Client: How does a binder grip a sheet of mostly greasy side chains, edged by loops, with an arginine among them? That is the problem at this site on bacterial pyridoxamine 5'-phosphate oxidase.

The target is: MAKQFPALDDKHIQFIEQQKLFFVATAADQGYVNVSPKGLDSLRIINKHTVAWLNLTGSGNESAAHILQNPRMTLMFCSFDKQPLILRLYGTATAIHPKDSDWPQYDGLFPDYRGARQIFLLSIELVQTSCGFAVPY

The starting design, a helical minibinder of 83 residues, is: GATPEDILNALIELFTEEEKEEAKEKLEAIFEEAKSDGEVEEKARELLSQYVSDPLDVIFMAAVAMMIWLYQNNPEKYEALIQ

Predicted starting complex, target first:
């Protein structure tokens, strides 16, 4: 049964922090959807409306190209413990690059990884939870 | 954490009660027969598209299946992908 929220709450944040990985989906206006797995160490929760994730060399180039045409980005977090839960964050993304004036502000949230390409800021528009994988009709 | 069986069971909940046993068998066959994570993703996507109408859900679920297989069969590549 799916539930929708306008922003993250404390239970959503606890759930996200328990995961080892998450998935990022982007698409251009036309063409295929890209879905990429990311380790949770690349994610920072800024506040209940905003998350940041760090893109390393080679892993998010397609996502970066997609958001230039269509800034929509979806994150998905899954747990399959005793109470399976799927959490999706729908929103729009902005890429921050090392040359941008606000790069130091966000780069400081992450360890000094070799090969950092950009930081994506997701402005969350909808949080959705479901028990297991939902079948839309 | 979740076991492979727990994850397969969660994926199977997408199907009707009549389809669940067949879907479980097909997913298990994919996991046993696949030679690569790409093969798992492709075959899982084909299977799930028969039951799930939202294309984004299919793509996410296939990616989950791929990562489960990687964890079991190539943990070094699994770790590299989640950096």

Consultant: We can compare each variant with the current lead, the best design so far. All structures and binding outcomes here are computed, not measured.

Client: The first step combines A10L and A63M. Binder A10, on helix 1, touches target F80, and A63, on helix 4, touches target F23.

Consultant: The pair is predicted to be beneficial and becomes the current lead. L10 reaches target F80, P84 and I86, while M63 spans target F23, V35 and P37. The binder shifts, its E13 gaining a hydrogen bond to the target's M1 backbone and its I7 leaving F80. The longer side chains probably cover surface that alanine cannot reach, though neither can be credited alone.

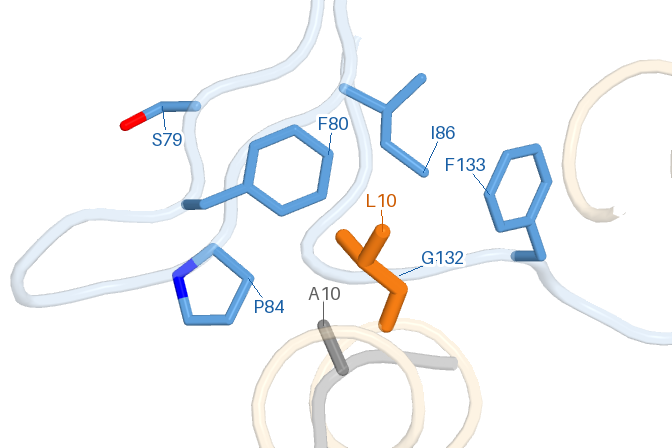
A10L near target F80, P84 and I86, with the old side chain gray, the new one orange and target residues blue. Throughout, dashed lines are the polar contacts of just the one model drawn; a bond that most other predictions lack is treated as absent in the text.

Client: What about V64L? This helix 4 valine rests against target F23 and F80.

Consultant: Predicted binding is much weaker, and no reliable pose emerges. Leucine is also hydrophobic, so its extra length or different branching may be the trouble.

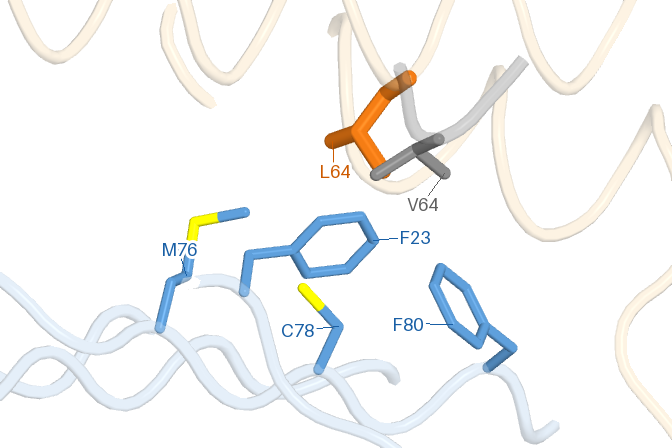
V64L beside target F23, M76, C78 and F80.

Client: Next come L10Y and Y78V. Binder L10 sits among target F80, P84 and I86, and Y78, on helix 5, meets target L21.

Consultant: Together they are predicted to be strongly deleterious. The binder's placement is uncertain. Tyrosine might crowd the leucine's niche, or valine might fall short of L21.

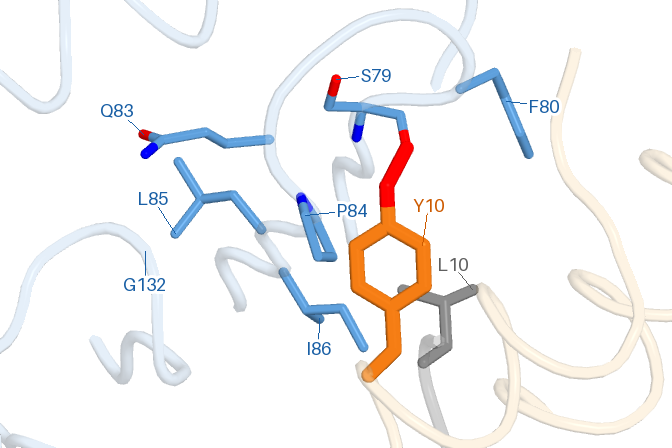
L10Y with target F80, P84, L85 and I86.

Client: And F60E? That helix 4 ring lies across target F23, A25, V35 and M76.

Consultant: This mutation is predicted to be severely damaging, with no dependable pose. Glutamate would replace a broad nonpolar face with a charge that is costly to bury, which plausibly explains the loss.

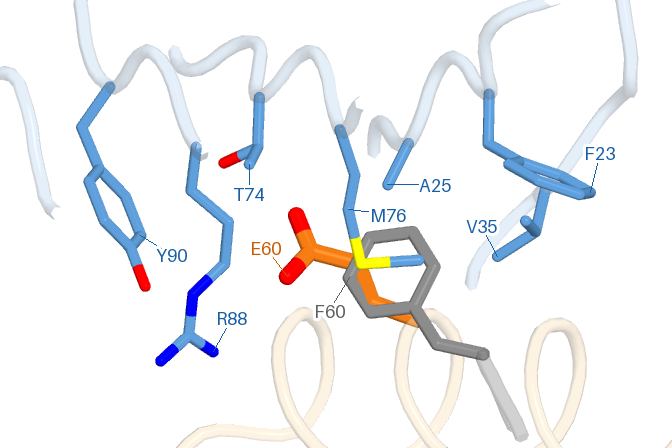
F60E amid target F23, A25, V35, M76 and R88.

Client: How do L10A and M61L fare? Binder L10 contacts target F80, P84 and I86, while M61, on helix 4, has no consistent target partner.

Consultant: Predicted binding is weaker, so the current lead stays. The complex is too uncertain to read contacts from. Losing leucine's reach is a reasonable suspect, but M61L could also disturb the binder's own packing.

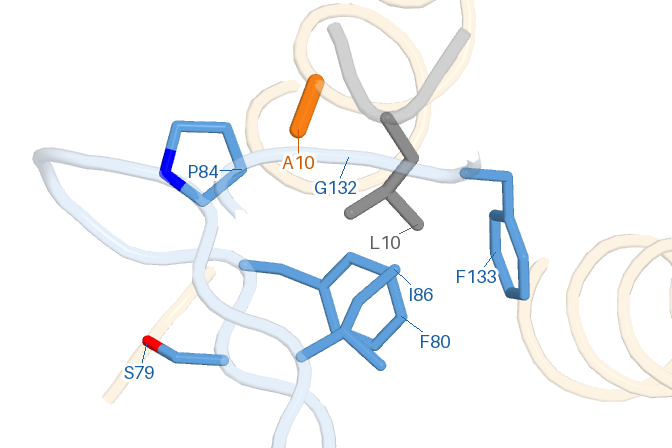
L10A, with the variant laid onto the earlier design's pose, near target F80, P84 and I86.

Client: Suppose that same leucine takes L10E, alongside L14Y. Binder L14, also on helix 1, makes no steady target contact in the current lead.

Consultant: That step is predicted to be highly deleterious, and it yields no trustworthy arrangement. A carboxylate probably suits the leucine's nonpolar surroundings poorly, although the tyrosine may contribute.

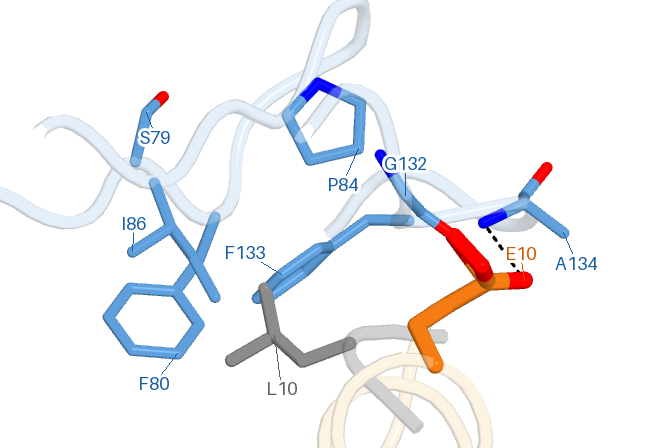
L10E near target F80, P84, I86 and F133.

Client: What of M63S with Y78T? Binder M63 covers target F23, V35 and P37, and Y78 touches target L21.

Consultant: Far weaker binding is predicted, without a clear pose. Both replacements are small and polar, so I suspect a loss of hydrophobic coverage at one or both positions.

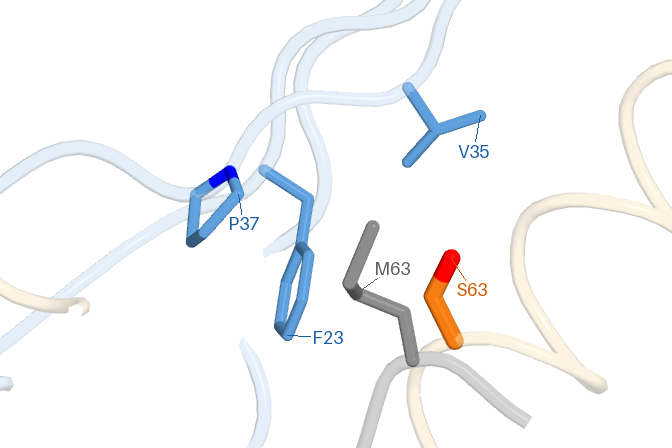
M63S facing target F23, V35 and P37.

Client: Then L11F, on helix 1, where the leucine has no lasting contact with the target?

Consultant: It is predicted to be strongly advantageous and joins A10L and A63M in the current lead. F11 packs against target I86, and neighboring binder L10 adds target L85. The ring seems to bridge a gap that leucine leaves open, perhaps seating the helix better.

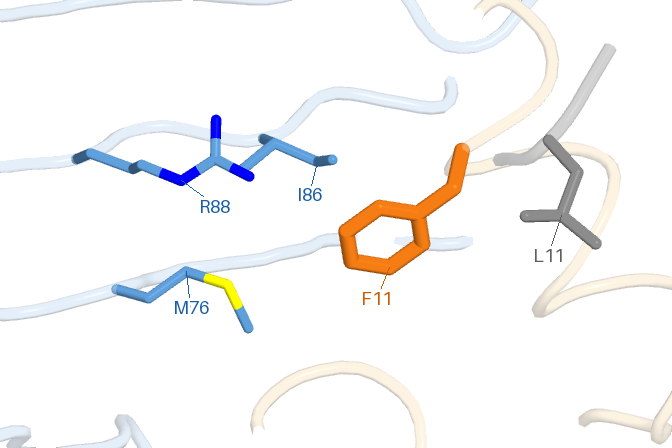
L11F beside target M76, I86 and R88.

Client: Now I12L with V64M. Binder I12, on helix 1, leans on target F133, and V64 on target F23 and F80.

Consultant: Predicted binding is much weaker, and the binder cannot be placed with confidence. As with V64L, a longer side chain at position 64 may not fit, but I12L prevents a clean attribution.

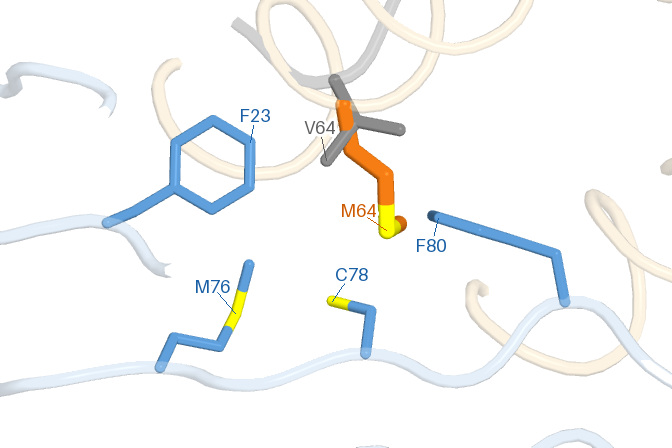
V64M with target F23, M76, C78 and F80.

Client: How about F11V and M67F? Binder F11 meets target I86, while M67, on helix 4, lies against target F23 and P37.

Consultant: The combination is predicted to be very damaging. With no credible pose, I can only infer that valine lacks the ring's reach, or that a rigid phenylalanine fits poorly where methionine can bend.

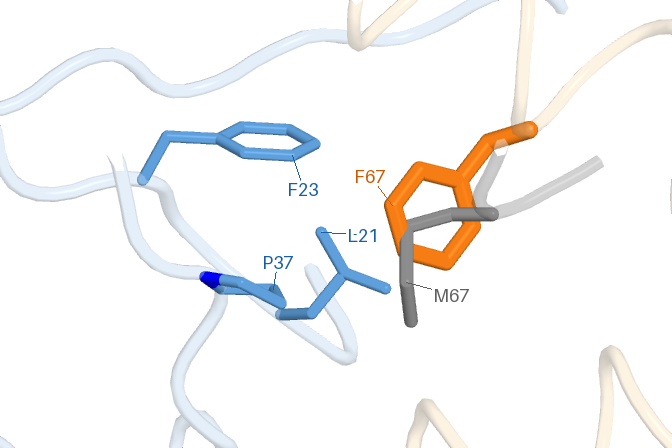
M67F near target L21, F23 and P37.

Client: And F11Y alone, adding a hydroxyl to the ring that touches target I86?

Consultant: It is predicted to be deleterious, so phenylalanine stays. Y11 keeps I86 and hydrogen bonds to target R88. Binder I12 gains target G132, while binder I68 loses target F80. The new bond may not repay the cost of taking the hydroxyl out of water.

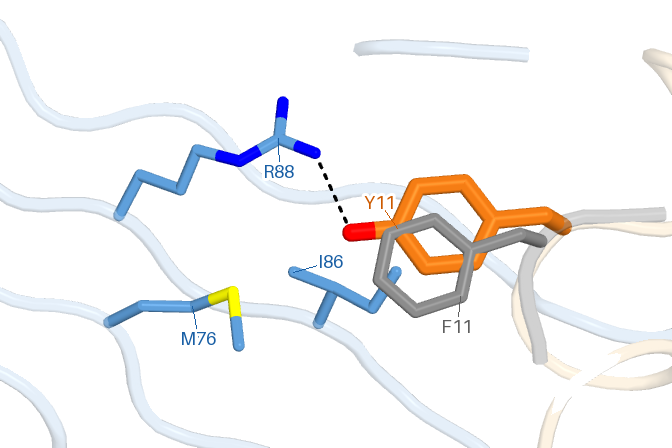
F11Y alongside target M76, I86 and R88.

Client: The next step pairs A2P with I59A. Binder A2, in the opening loop, touches target F80, and I59, on helix 4, touches target V33 and V35.

Consultant: Predicted binding is stronger, and both mutations enter the current lead. P2 keeps F80, while A59 retains only V33. Binder R45 now lies against target Y32 and hydrogen bonds to the V33 backbone. Binder F11 adds target M76, though Y78 leaves target L21. A smaller residue at 59 may let nearby parts of the binder settle closer, and proline may stiffen the loop, but their shares are not separated.

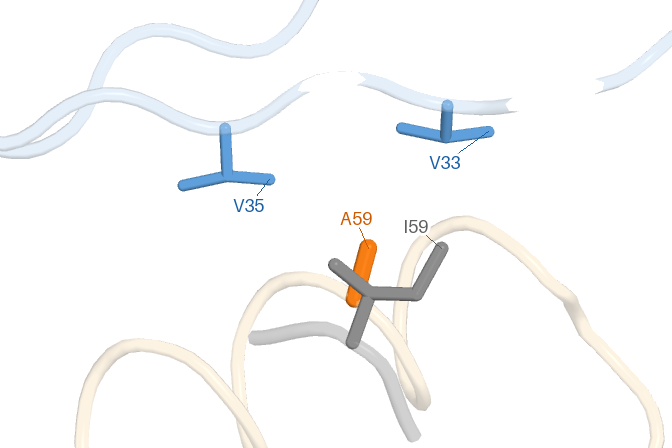
I59A opposite target V33 and V35.

Client: What happens with R45P and M63E? Binder R45, on helix 3, has those contacts with target Y32 and V33, and M63 covers target F23, V35 and P37.

Consultant: They are predicted to be strongly deleterious. P45 has no stable contact, whereas E63 keeps methionine's three partners. The pose shifts, bringing some new helix 1 contacts but separating binder N9 from target F133 and L10 from target L85. A charge against nonpolar residues is probably costly, and proline may distort helix 3 besides removing the hydrogen bond.

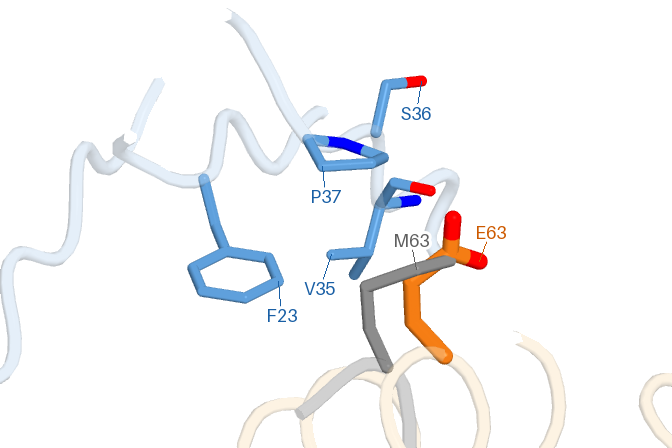
M63E with target F23, V35, S36 and P37.

Client: What does P2I do, given that the binder's proline touches target F80?

Consultant: It is predicted to be neutral, and the current lead keeps proline. Isoleucine touches F80 too, suggesting that proline's rigidity is not essential here.

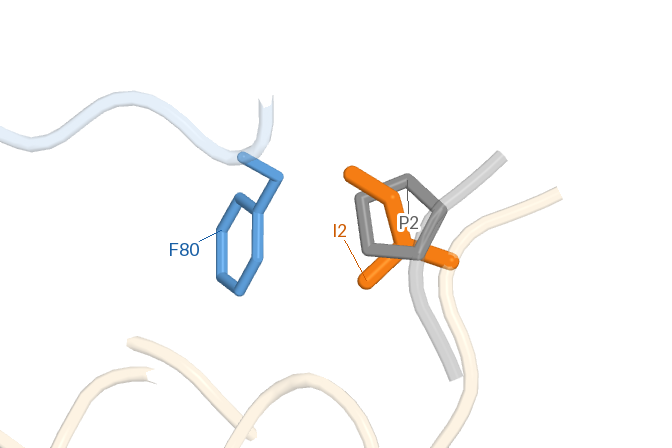
P2I next to target F80.

Client: Consider L10K with I82V. Binder L10 now contacts target C78, F80, P84, L85 and I86. I82, on helix 5, touches target L21 and K38 and shares a backbone hydrogen bond with target G39.

Consultant: Predicted binding is far weaker. K10 hydrogen bonds to the target's S79 backbone but keeps only C78 of its old partners, and V82 keeps only L21. Binder P2 and D6 also leave target F80, and N9 loses its backbone bond to target F133. The new polar contact apparently cannot replace so much packing.

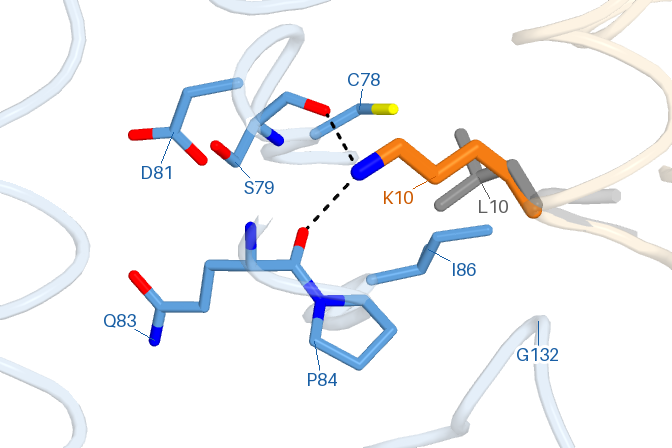
L10K among target C78, S79, P84 and I86.

Client: And F11G, where the binder's ring rests on target M76 and I86?

Consultant: That mutation is predicted to be damaging. Glycine makes no persistent contact, binder N9 loses target F133, and L10 loses target L85. The ring may support its neighbors' positions, and glycine may also loosen the helix.

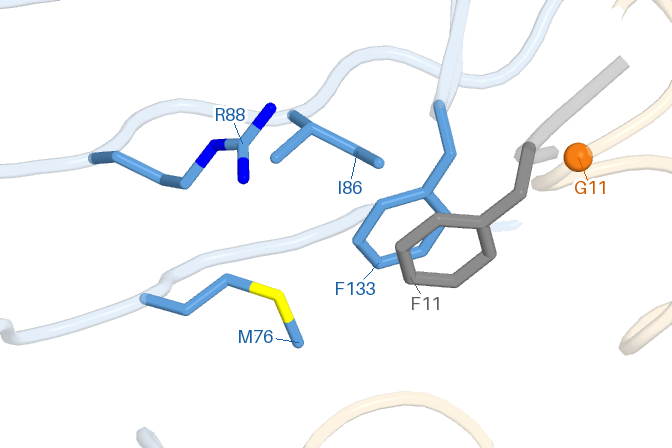
F11G near target M76, I86, R88 and F133.

Client: What about R45P with A59D? Binder R45 engages target Y32 and the V33 backbone, and A59 touches V33 as well.

Consultant: Much weaker binding is predicted. P45 loses the arginine's contacts, and D59 only grazes target V33 and V35, although binder Y78 regains target L21. Aspartate beside two valines and proline within a helix are both plausible causes.

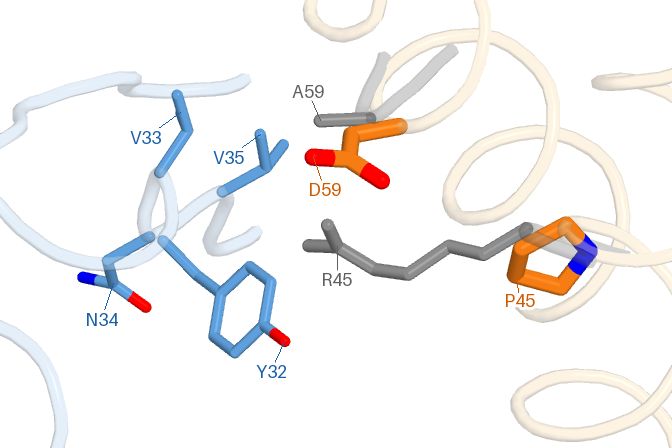
R45P and A59D with target Y32, V33, N34 and V35.

Client: How does L10A go with M63E? Binder L10 nestles against target C78, F80 and P84 through I86, and M63 against target F23, V35 and P37.

Consultant: This step is predicted to be severely deleterious. A10 reaches only F80, while E63 stays on the same nonpolar patch. The binder shifts, gaining contacts through I7 and L14 but losing those of P2 and D6 with target F80 and the N9 backbone bond to target F133. Lost packing and a buried charge may both contribute.

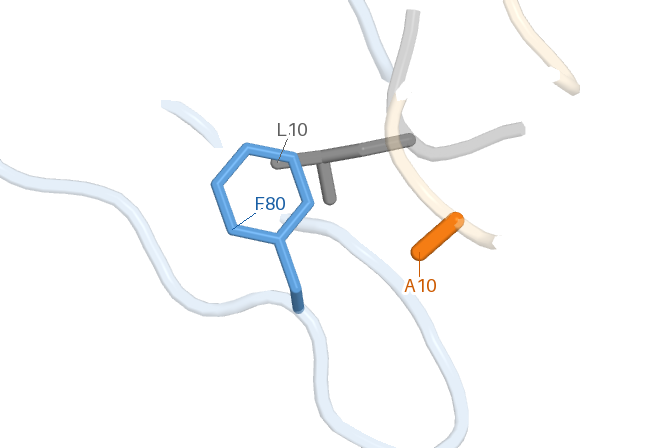
L10A beside target F80, with the old binder laid onto the new pose.

Client: Which design comes out best overall?

Consultant: The one carrying A2P, A10L, L11F, I59A and A63M. Its predicted binding is far stronger than the starting design's, and its interface is modelled with confidence.

Its sequence is: GPTPEDILNLFIELFTEEEKEEAKEKLEAIFEEAKSDGEVEEKARELLSQYVSDPLDVAFMAMVAMMIWLYQNNPEKYEALIQ

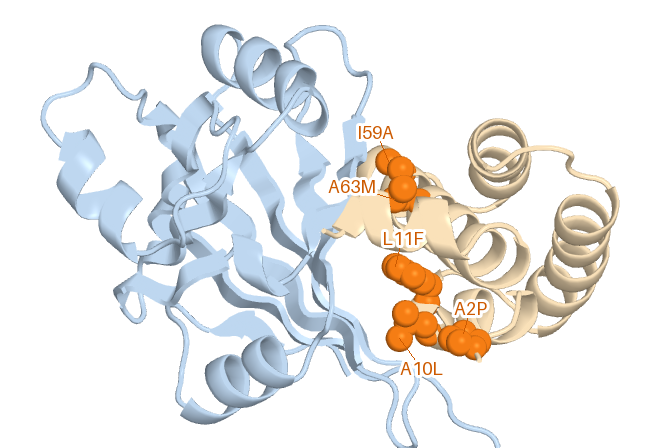
The whole final complex, with the target pale blue, the binder pale orange and side chains that differ from the start as orange spheres.

Client: So what does this target want from a binder?

Consultant: The predictions favor a closely fitted hydrophobic face on helices 1 and 4. On helix 1, that means leucine at 10, between target F80 and I86, and phenylalanine at 11, against target M76 and I86. On helix 4, it means aromatic F60, flexible methionines at 63 and 67 and compact V64, all around target F23. A small residue at 59 fits the best design, and position 2 accepts proline or isoleucine.

Polar contacts complete the modelled interface. Binder D57 forms a salt bridge with target R88, while binder N9, R45 and I82 hydrogen bond to the target backbone at F133, V33 and G39, respectively, though no step isolates their value.

The predictions disfavor glutamate at 60, leucine at 64, and tyrosine or glycine in place of F11. On the less direct evidence of paired mutations, they also argue against charges at 10, 59 and 63, shrinking 10 or 63, and proline at 45.